# Substitutions in a nanobody against a single-stranded DNA-binding protein

The target, from the single-stranded DNA-binding protein of Fructobacillus fructosus: MINRVVLTGRLTKDVEVRYTQSGVAVGSFNLAVQRPFKDANGERESDFINAVIWRKAAENFANFTGKGALVAIEGRLQTRN

The starting binder, a nanobody: QVQLQESGGGLEQAGDSLRLSCAASGLTLSKRNMGWFRQAPGKEREFVAYISGIDGSTYYTNSVKGRFTISRDNAKNTVYLQMNSLKPEDTAVYYCARILGAGDYRSTDTVSYWGQGTQVTVSS

Modelled complex:
């Protein structure tokens, strides 16, 4: 089944990297995605998307980026509590 | 929020040693690149030393190679600059820096956070 998300946005803070008991890197981040249209006040709102990146990519992402960085991501939509 | 705080600067004689420390708060230094820059009076801020957060590789400007050593202690969230065989030419304000992996680590353009600076003065 198709489940693919592609977003461009800015990091709202530095990526948070943690490790599982087995040593796998997990990177948590929040992405501000600006909407393509202005509201009645002439302002563009953003959607704030929580995301997780795994393993070596998590470490590299945290290393290469910082708060406010413009990034593009591709992944799967996942629900959780 | 994110704060880098240097300490350990002071007045030294040529040939002496000095250790600078940089403690971070609001940001975990593990896997992040860090460096030291310095600024002498009337000059631009220049690169001194770099440590990679990915593999721990270190790089130094030519004038300090063999004399200065950058290191880190992730448990203390701290980066160090050990400065041996000090020369009067090393006199400057030393700045701790968090360096983004995208770009040239020798350029100030890649620095996302600066410390406040600590004065190192070396008399002959």
């Amino acid at each position: 089944m198709i489940n693919r998300v592609v977003l461009t946005g800015r990091l709202t803070k530095d990526v948070e990297v943690r490790y599982t008991q087995s040593g796998v890197a997990v990177g948590s981040f929040n992405l501000a995605v600006q909407r393509p249209f202005k509201d009645a006040n002439g302002e563009r709102e953003s959607d704030f998307i929580n995301a997780v990146i795994w393993r070596k990519a998590a470490e590299n992402f945290a290393n290469f980026t910082g708060k406010g960085a413009l990034v593009a991501i591709e992944g799967r939509l996942q629900t959780r509590n | 929020q994110v704060q880098l705080q240097e300490s350990g600067g002071g007045l030294e004689q040529a040939g002496d040693s000095l250790r600078l420390s940089c403690a971070a708060s609001g940001l975990t230094l593990s896997k992040r690149n860090m460096g030291w820059f310095r600024q002498a009076p009337g000059k631009e801020r220049e690169f001194v030393a770099y440590i990679s957060g990915i593999d721990g590789s270190t790089y130094y400007t030519n004038s300090v190679k063999g004399r200065f050593t950058i290191s880190r202690d992730n448990a203390k969230n701290t980066v160090y600059l050990q400065m041996n065989s000090l020369k009067p030419e090393d006199t400057a304000v030393y700045y701790c820096a968090r360096i983004l992996g995208a770009g040239d680590y020798r350029s100030t353009d890649t620095v996302s956070y600066w410390g406040q600076g600590t004065q190192v003065t070396v008399s002959s």

The target site includes helix residues K56, E59, N60, A62, N63 and F64, strand residues V17 and Y19, and loop residues D14, V15, T65, G66 and K67. The nanobody meets it with its binding loops, CDR1, CDR2 and CDR3. Numbering runs sequentially along each chain, without an antibody scheme.

Nothing here is measured: structures and outcomes alike are computed predictions. Each mutant is made from, and compared with, the best design so far, called the template.

## R98S

What happens when binder R98, in CDR3, becomes serine?

Predicted binding is greatly reduced. The arginine forms a salt bridge with target D14 and a hydrogen bond to the backbone of target T65. Serine is uncharged and probably too short to reach, and the mutant has no reliable placement on the target.

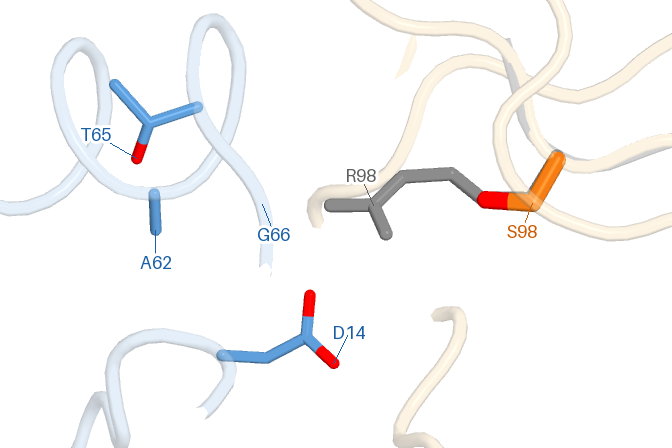
R98S overlaid on the template's pose, with the old side chain gray, the new one orange, and target D14, A62, T65 and G66 blue. These views use one predicted model apiece and draw its polar contacts as dashes; the discussion ignores those that don't recur across predictions.

## L100Y

How does tyrosine fare in place of binder L100, in CDR3?

It comes out far behind in the prediction. The leucine rests against target T65, whereas the mutant's position is uncertain. A larger, rigid ring may fit poorly in that space.

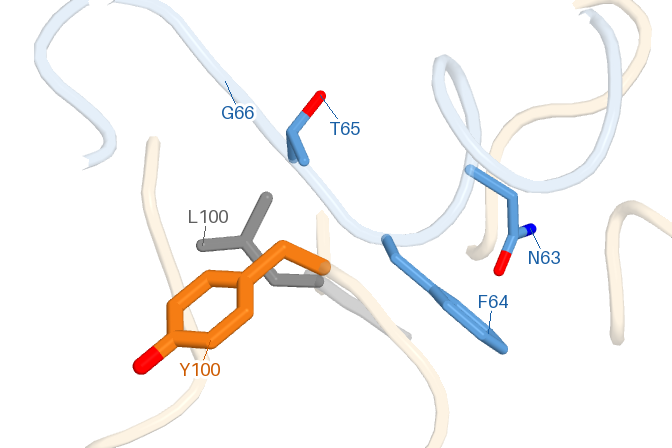
L100Y overlaid on the template's pose, beside target N63, F64, T65 and G66.

## A102S

What does serine do in place of binder A102, also in CDR3?

This mutant is expected to be a stronger binder. Alanine only grazes target F64, while serine, which adds a hydroxyl and little bulk, hydrogen-bonds to its backbone. Binder R98 also gains a bond to the backbone of target A62. A102S joins the template.

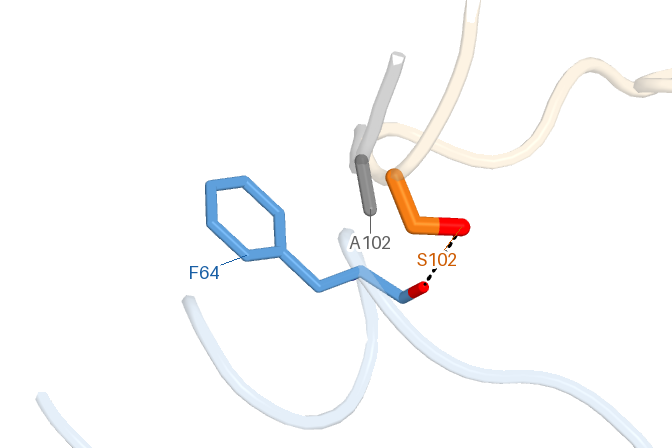
A102S beside target F64.

## L27G and N33S

What follows when L27G and N33S are made together in CDR1?

Predicted binding falls sharply. In the template, binder L27 lies against target D14 and binder N33 hydrogen-bonds to target N63. The mutant shortens both and yields no dependable complex, so neither substitution can be singled out.

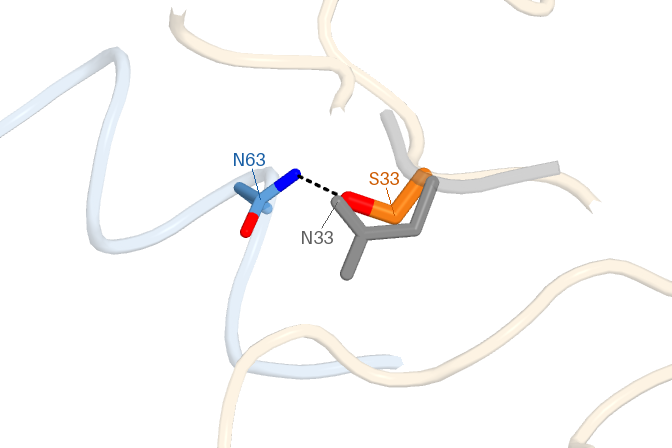
N33S beside target N63.

## G53M

How does the design respond to methionine at binder G53, in CDR2?

A much weaker binder is expected. The glycine just brushes target N63, and the mutant cannot be placed with confidence. There may be little room for a side chain here, or the loop may need glycine's flexibility.

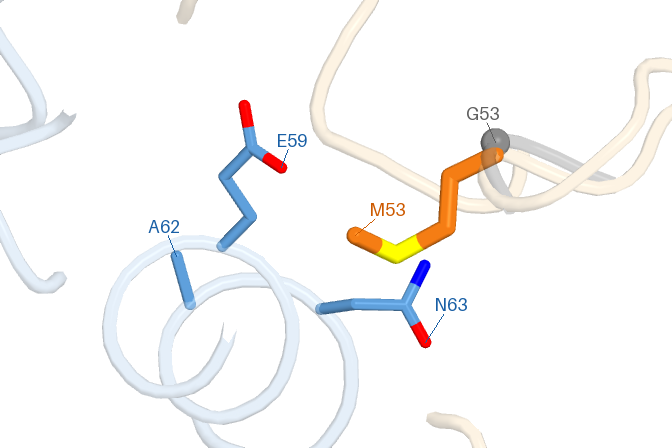
G53M overlaid on the template's pose, near target E59, A62 and N63.

## I54Q

What if the next CDR2 residue, I54, becomes glutamine?

The prediction puts this mutant far behind. Isoleucine sits against target N63, and glutamine's contacts cannot be trusted. Its longer, more flexible side chain may lose the fit of a compact, branched one.

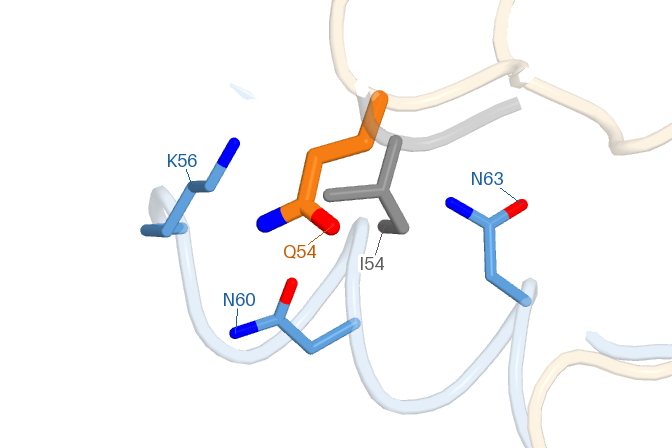
I54Q with target K56, N60 and N63.

## L100Q and Y113G

What comes of pairing L100Q with Y113G in CDR3?

Predicted binding is much reduced. In the template, binder L100 touches target T65, while binder Y113 leans on target D14 and hydrogen-bonds to it. Making one polar or stripping the other of its side chain could be costly, but the uncertain complex does not show which matters.

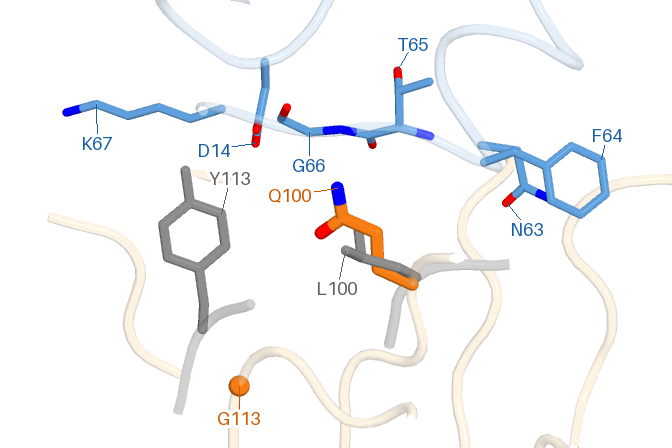
L100Q and Y113G with target D14, N63, F64, T65, G66 and K67.

## G53Q and L100Y

How do G53Q in CDR2 and L100Y in CDR3 fare together?

They come out far behind in the prediction. The original residues lie at target N63 and T65 respectively, and no reliable arrangement emerges for their replacements. L100Y alone already causes a large drop, so this says little about G53Q.

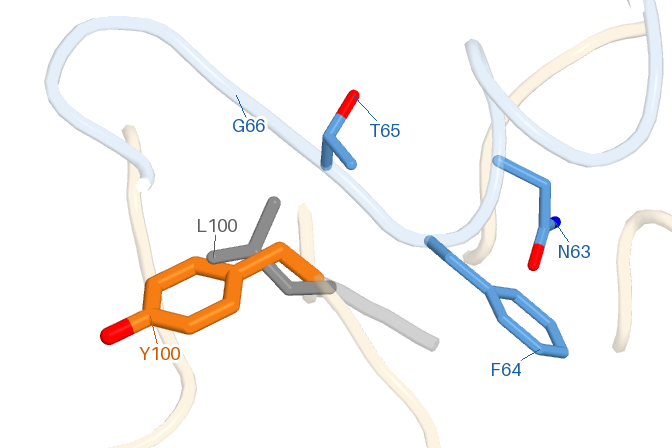
L100Y overlaid on the template's pose, near target N63, F64, T65 and G66.

## I54N

What does asparagine do at binder I54?

The mutant is expected to be a far weaker binder. Isoleucine's contact with target N63 gives way to an uncertain complex. Asparagine is shorter than glutamine, so length alone seems an unlikely cause. Both amides lack isoleucine's branch at the beta carbon, next to the backbone, which may matter.

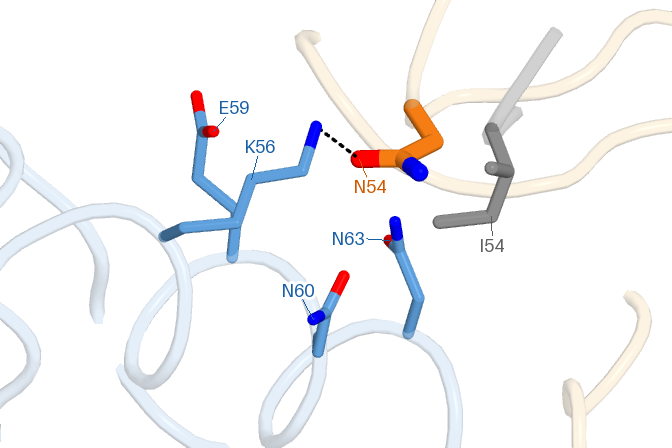
I54N with target K56, E59, N60 and N63.

## R98L and G101M

What happens when CDR3 takes both R98L and G101M?

Predicted binding drops steeply. Binder R98 pairs with target D14 and bonds to the target backbone at A62 and T65, while binder G101 bonds to target N63, backbone to backbone. Leucine's side chain cannot hydrogen-bond, and methionine may crowd the loop. The mutant has no dependable placement, and either substitution could be responsible.

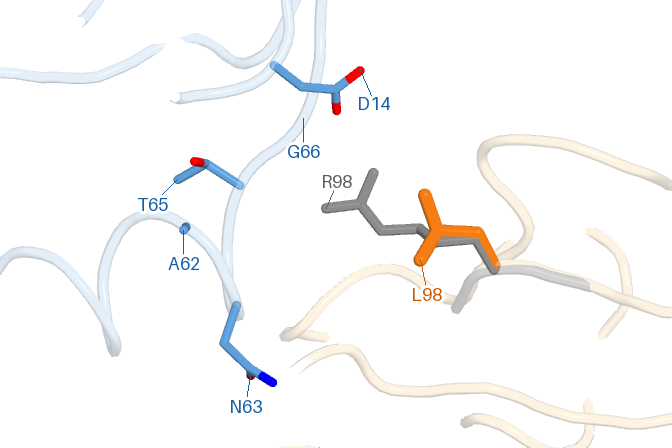
R98L overlaid on the template's pose, with target D14, A62, N63, T65 and G66.

## K31F and N33S

What is the effect of K31F together with N33S in CDR1?

Predicted binding is improved, and both enter the template. Binder K31 touches target E59 and makes a backbone hydrogen bond with target N63. Phenylalanine instead spreads over target V17, E59 and A62, a partly nonpolar patch that plausibly suits a ring. Binder S33 keeps the asparagine's hydrogen bond to target N63 and adds a backbone one.

Elsewhere, binder I54 and S102 settle against target F64, and binder R98 gains a bond to the backbone of target N63 while losing its salt bridge to D14. Neither substitution is isolated, but N33S is evidently tolerable here, which casts suspicion on L27G in the earlier pair.

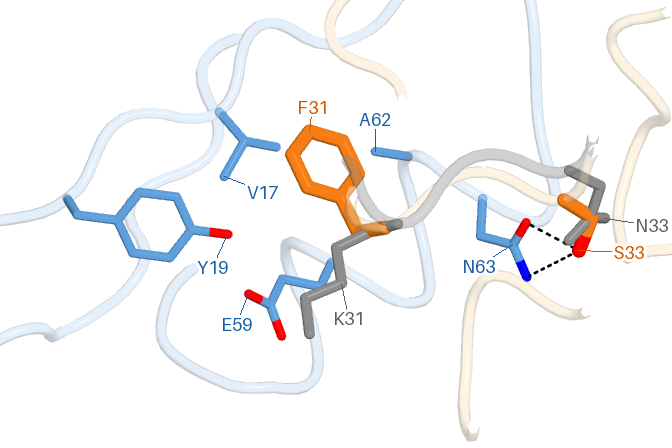
K31F and N33S with target V17, Y19, E59, A62 and N63.

## G53S

How does serine fare at binder G53?

It comes out behind in the prediction. Serine turns glycine's faint contact with target N63 into a hydrogen bond, and binder R98 regains its salt bridge with target D14. However, binder R32 loses its bond to the backbone of target A62. Even a small side chain here may shift the neighbouring loops at a net cost.

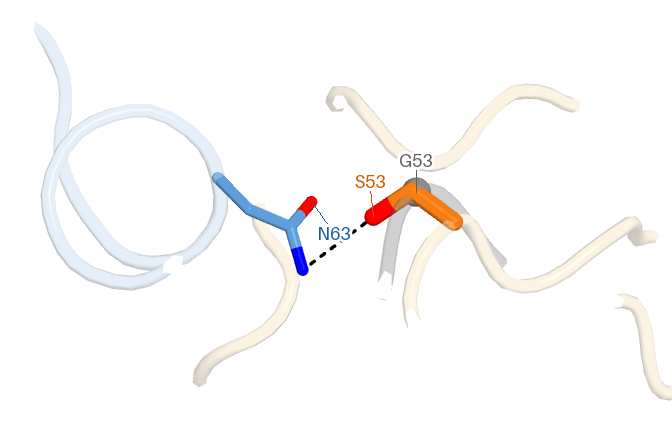
G53S beside target N63.

## R32K and G53V

What if R32K in CDR1 accompanies G53V in CDR2?

A far weaker binder is expected. Arginine bonds to the target backbone at V15 and A62, whereas lysine, with its smaller charged tip, keeps only the V15 bond and lies against target D14. Valine presses on target N63, and binder F31 trades target A62 for Y19. CDR1 may be displaced from the helix, though either substitution could cause that.

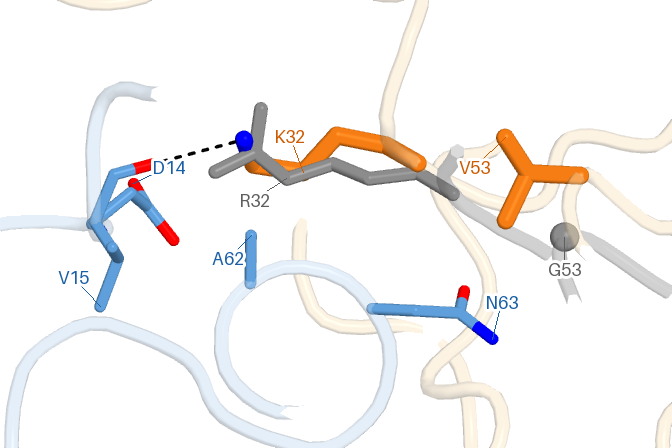
R32K and G53V with target D14, V15, A62 and N63.

## F31I and L100I

What does isoleucine do at both binder F31 and L100?

Predicted binding is reduced. Binder I31 still touches target V17 and makes a backbone hydrogen bond with N63, but gives up target E59 and A62. Binder I100 reaches target F64 as well as T65, and the salt bridge from binder R98 to target D14 returns. Backbone bonds from binder R32 to target A62 and from binder S33 to target N63 disappear. The CDR1 losses may outweigh the gains, although neither substitution is tested alone.

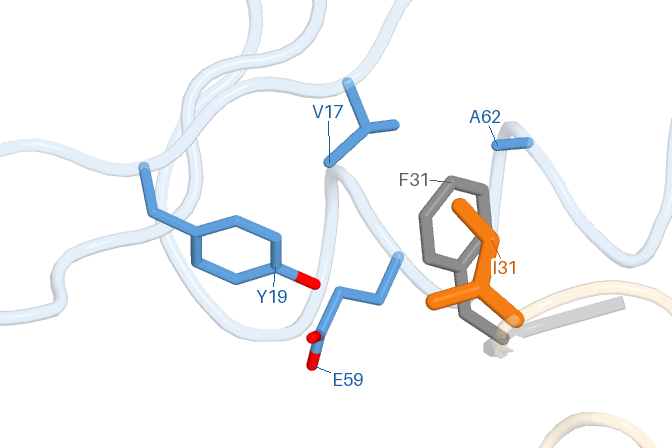
F31I with target V17, Y19, E59 and A62.

## I54T and S112Q

How does the design respond to I54T in CDR2 with S112Q in CDR3?

The mutant comes out ahead in the prediction and becomes the template. Where isoleucine rests on target F64, threonine makes a backbone hydrogen bond with target K56 and a hydrogen bond to N63. Unlike the amides tried earlier, it keeps the beta branch, which may let a polar group fit here.

Binder S112 has no lasting contact, but the longer glutamine hydrogen-bonds to target D14. Binder R98 also adds packing and hydrogen bonding with target N63. The credit cannot be divided between the substitutions.

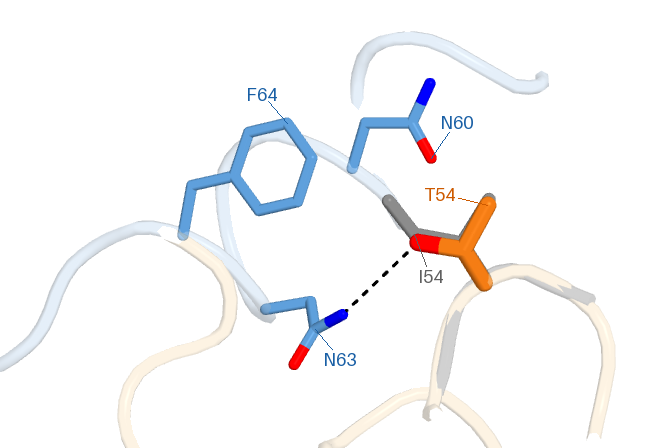
I54T with target N60, N63 and F64.

## S52G and T110S

What comes of S52G in CDR2 with T110S in CDR3?

Predicted binding is essentially unchanged, and the template stays as it is. Neither position holds a consistent contact with the target, before or after. Binder T54 exchanges its hydrogen bond to target N63 for contact with E59 and N60, apparently an even trade.

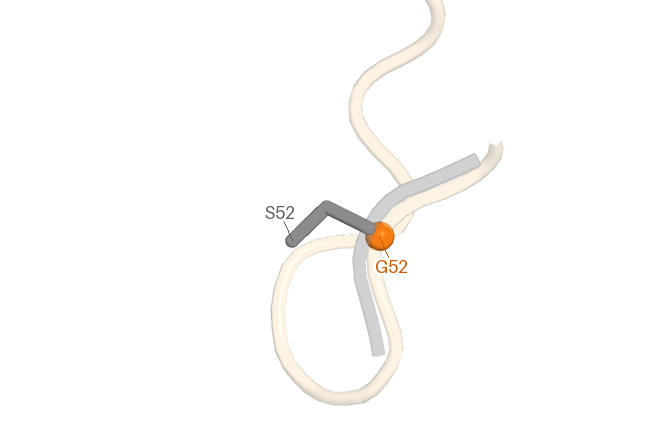
S52G, with no target residue near enough to be drawn.

## R98H

What happens with histidine at binder R98?

The prediction leaves it far behind. In this template, arginine bonds to the target backbone at A62, N63 and T65, and further bonds to and lies against N63. The mutant cannot be placed reliably. Histidine is shorter and mostly neutral, and like serine and leucine it probably cannot span this network.

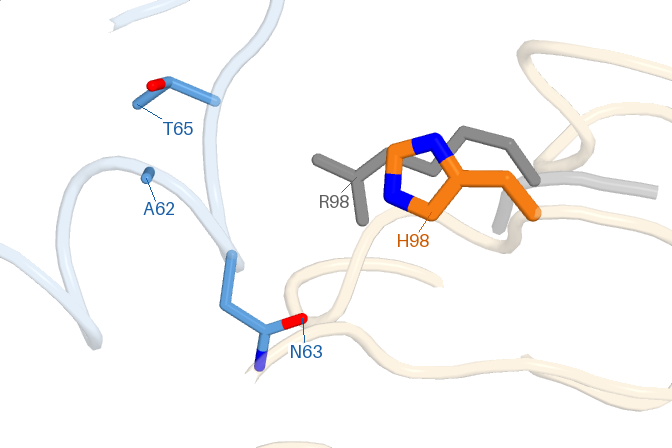
R98H with target A62, N63 and T65.

## R32L and G53K

How do R32L in CDR1 and G53K in CDR2 fare together?

Predicted binding is greatly reduced, with no trustworthy complex. Leucine's side chain cannot replace arginine's bonds to the target backbone at V15 and A62, and lysine adds bulk where glycine skims target N63. Either could account for the drop.

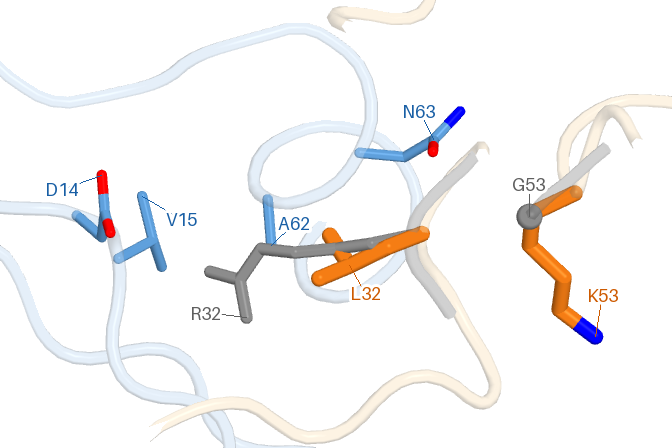
R32L and G53K with target D14, V15, A62 and N63.

## The design with K31F, N33S, I54T, A102S and S112Q

The best design overall carries these substitutions. It is expected to be a much stronger binder than the start, and its interface is predicted with confidence.

Its sequence: QVQLQESGGGLEQAGDSLRLSCAASGLTLSFRSMGWFRQAPGKEREFVAYISGTDGSTYYTNSVKGRFTISRDNAKNTVYLQMNSLKPEDTAVYYCARILGSGDYRSTDTVQYWGQGTQVTVSS

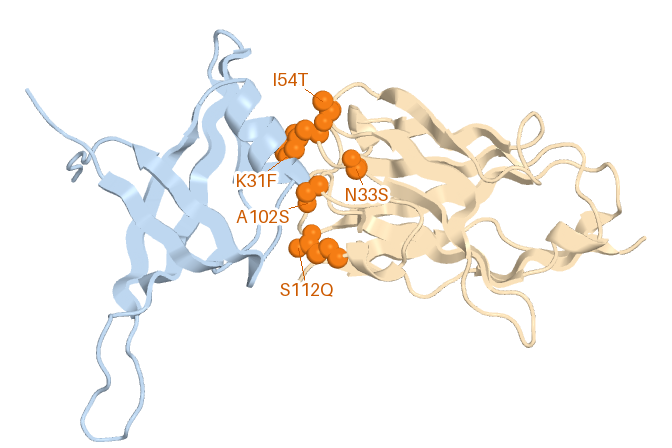
The whole final complex, with the target pale blue, the binder pale orange and the side chains that differ from the start as orange spheres.

## What does this target want from a binder?

The predictions favor hydrogen bonds centred on target N63 and the backbone from A62 to T65. Long arginines at binder positions 32 and 98 reach that backbone, while small residues, S33, T54, G101 and S102, bond at close range. R98's salt bridge to target D14 appears dispensable.

Around this core, they favor an aromatic ring at binder 31 over target V17, E59 and A62, and leucine at binder 100 against target T65. Binder L27, Q112 and Y113 meet target D14 through packing and hydrogen bonds. Several of these preferences rest only on paired substitutions.

The predictions disfavor replacing either arginine, tyrosine at binder 100, and amides at binder 54, where a beta-branched residue seems to fit. They also favor keeping binder G53: every mutant with a side chain there falls behind, even one that adds a hydrogen bond.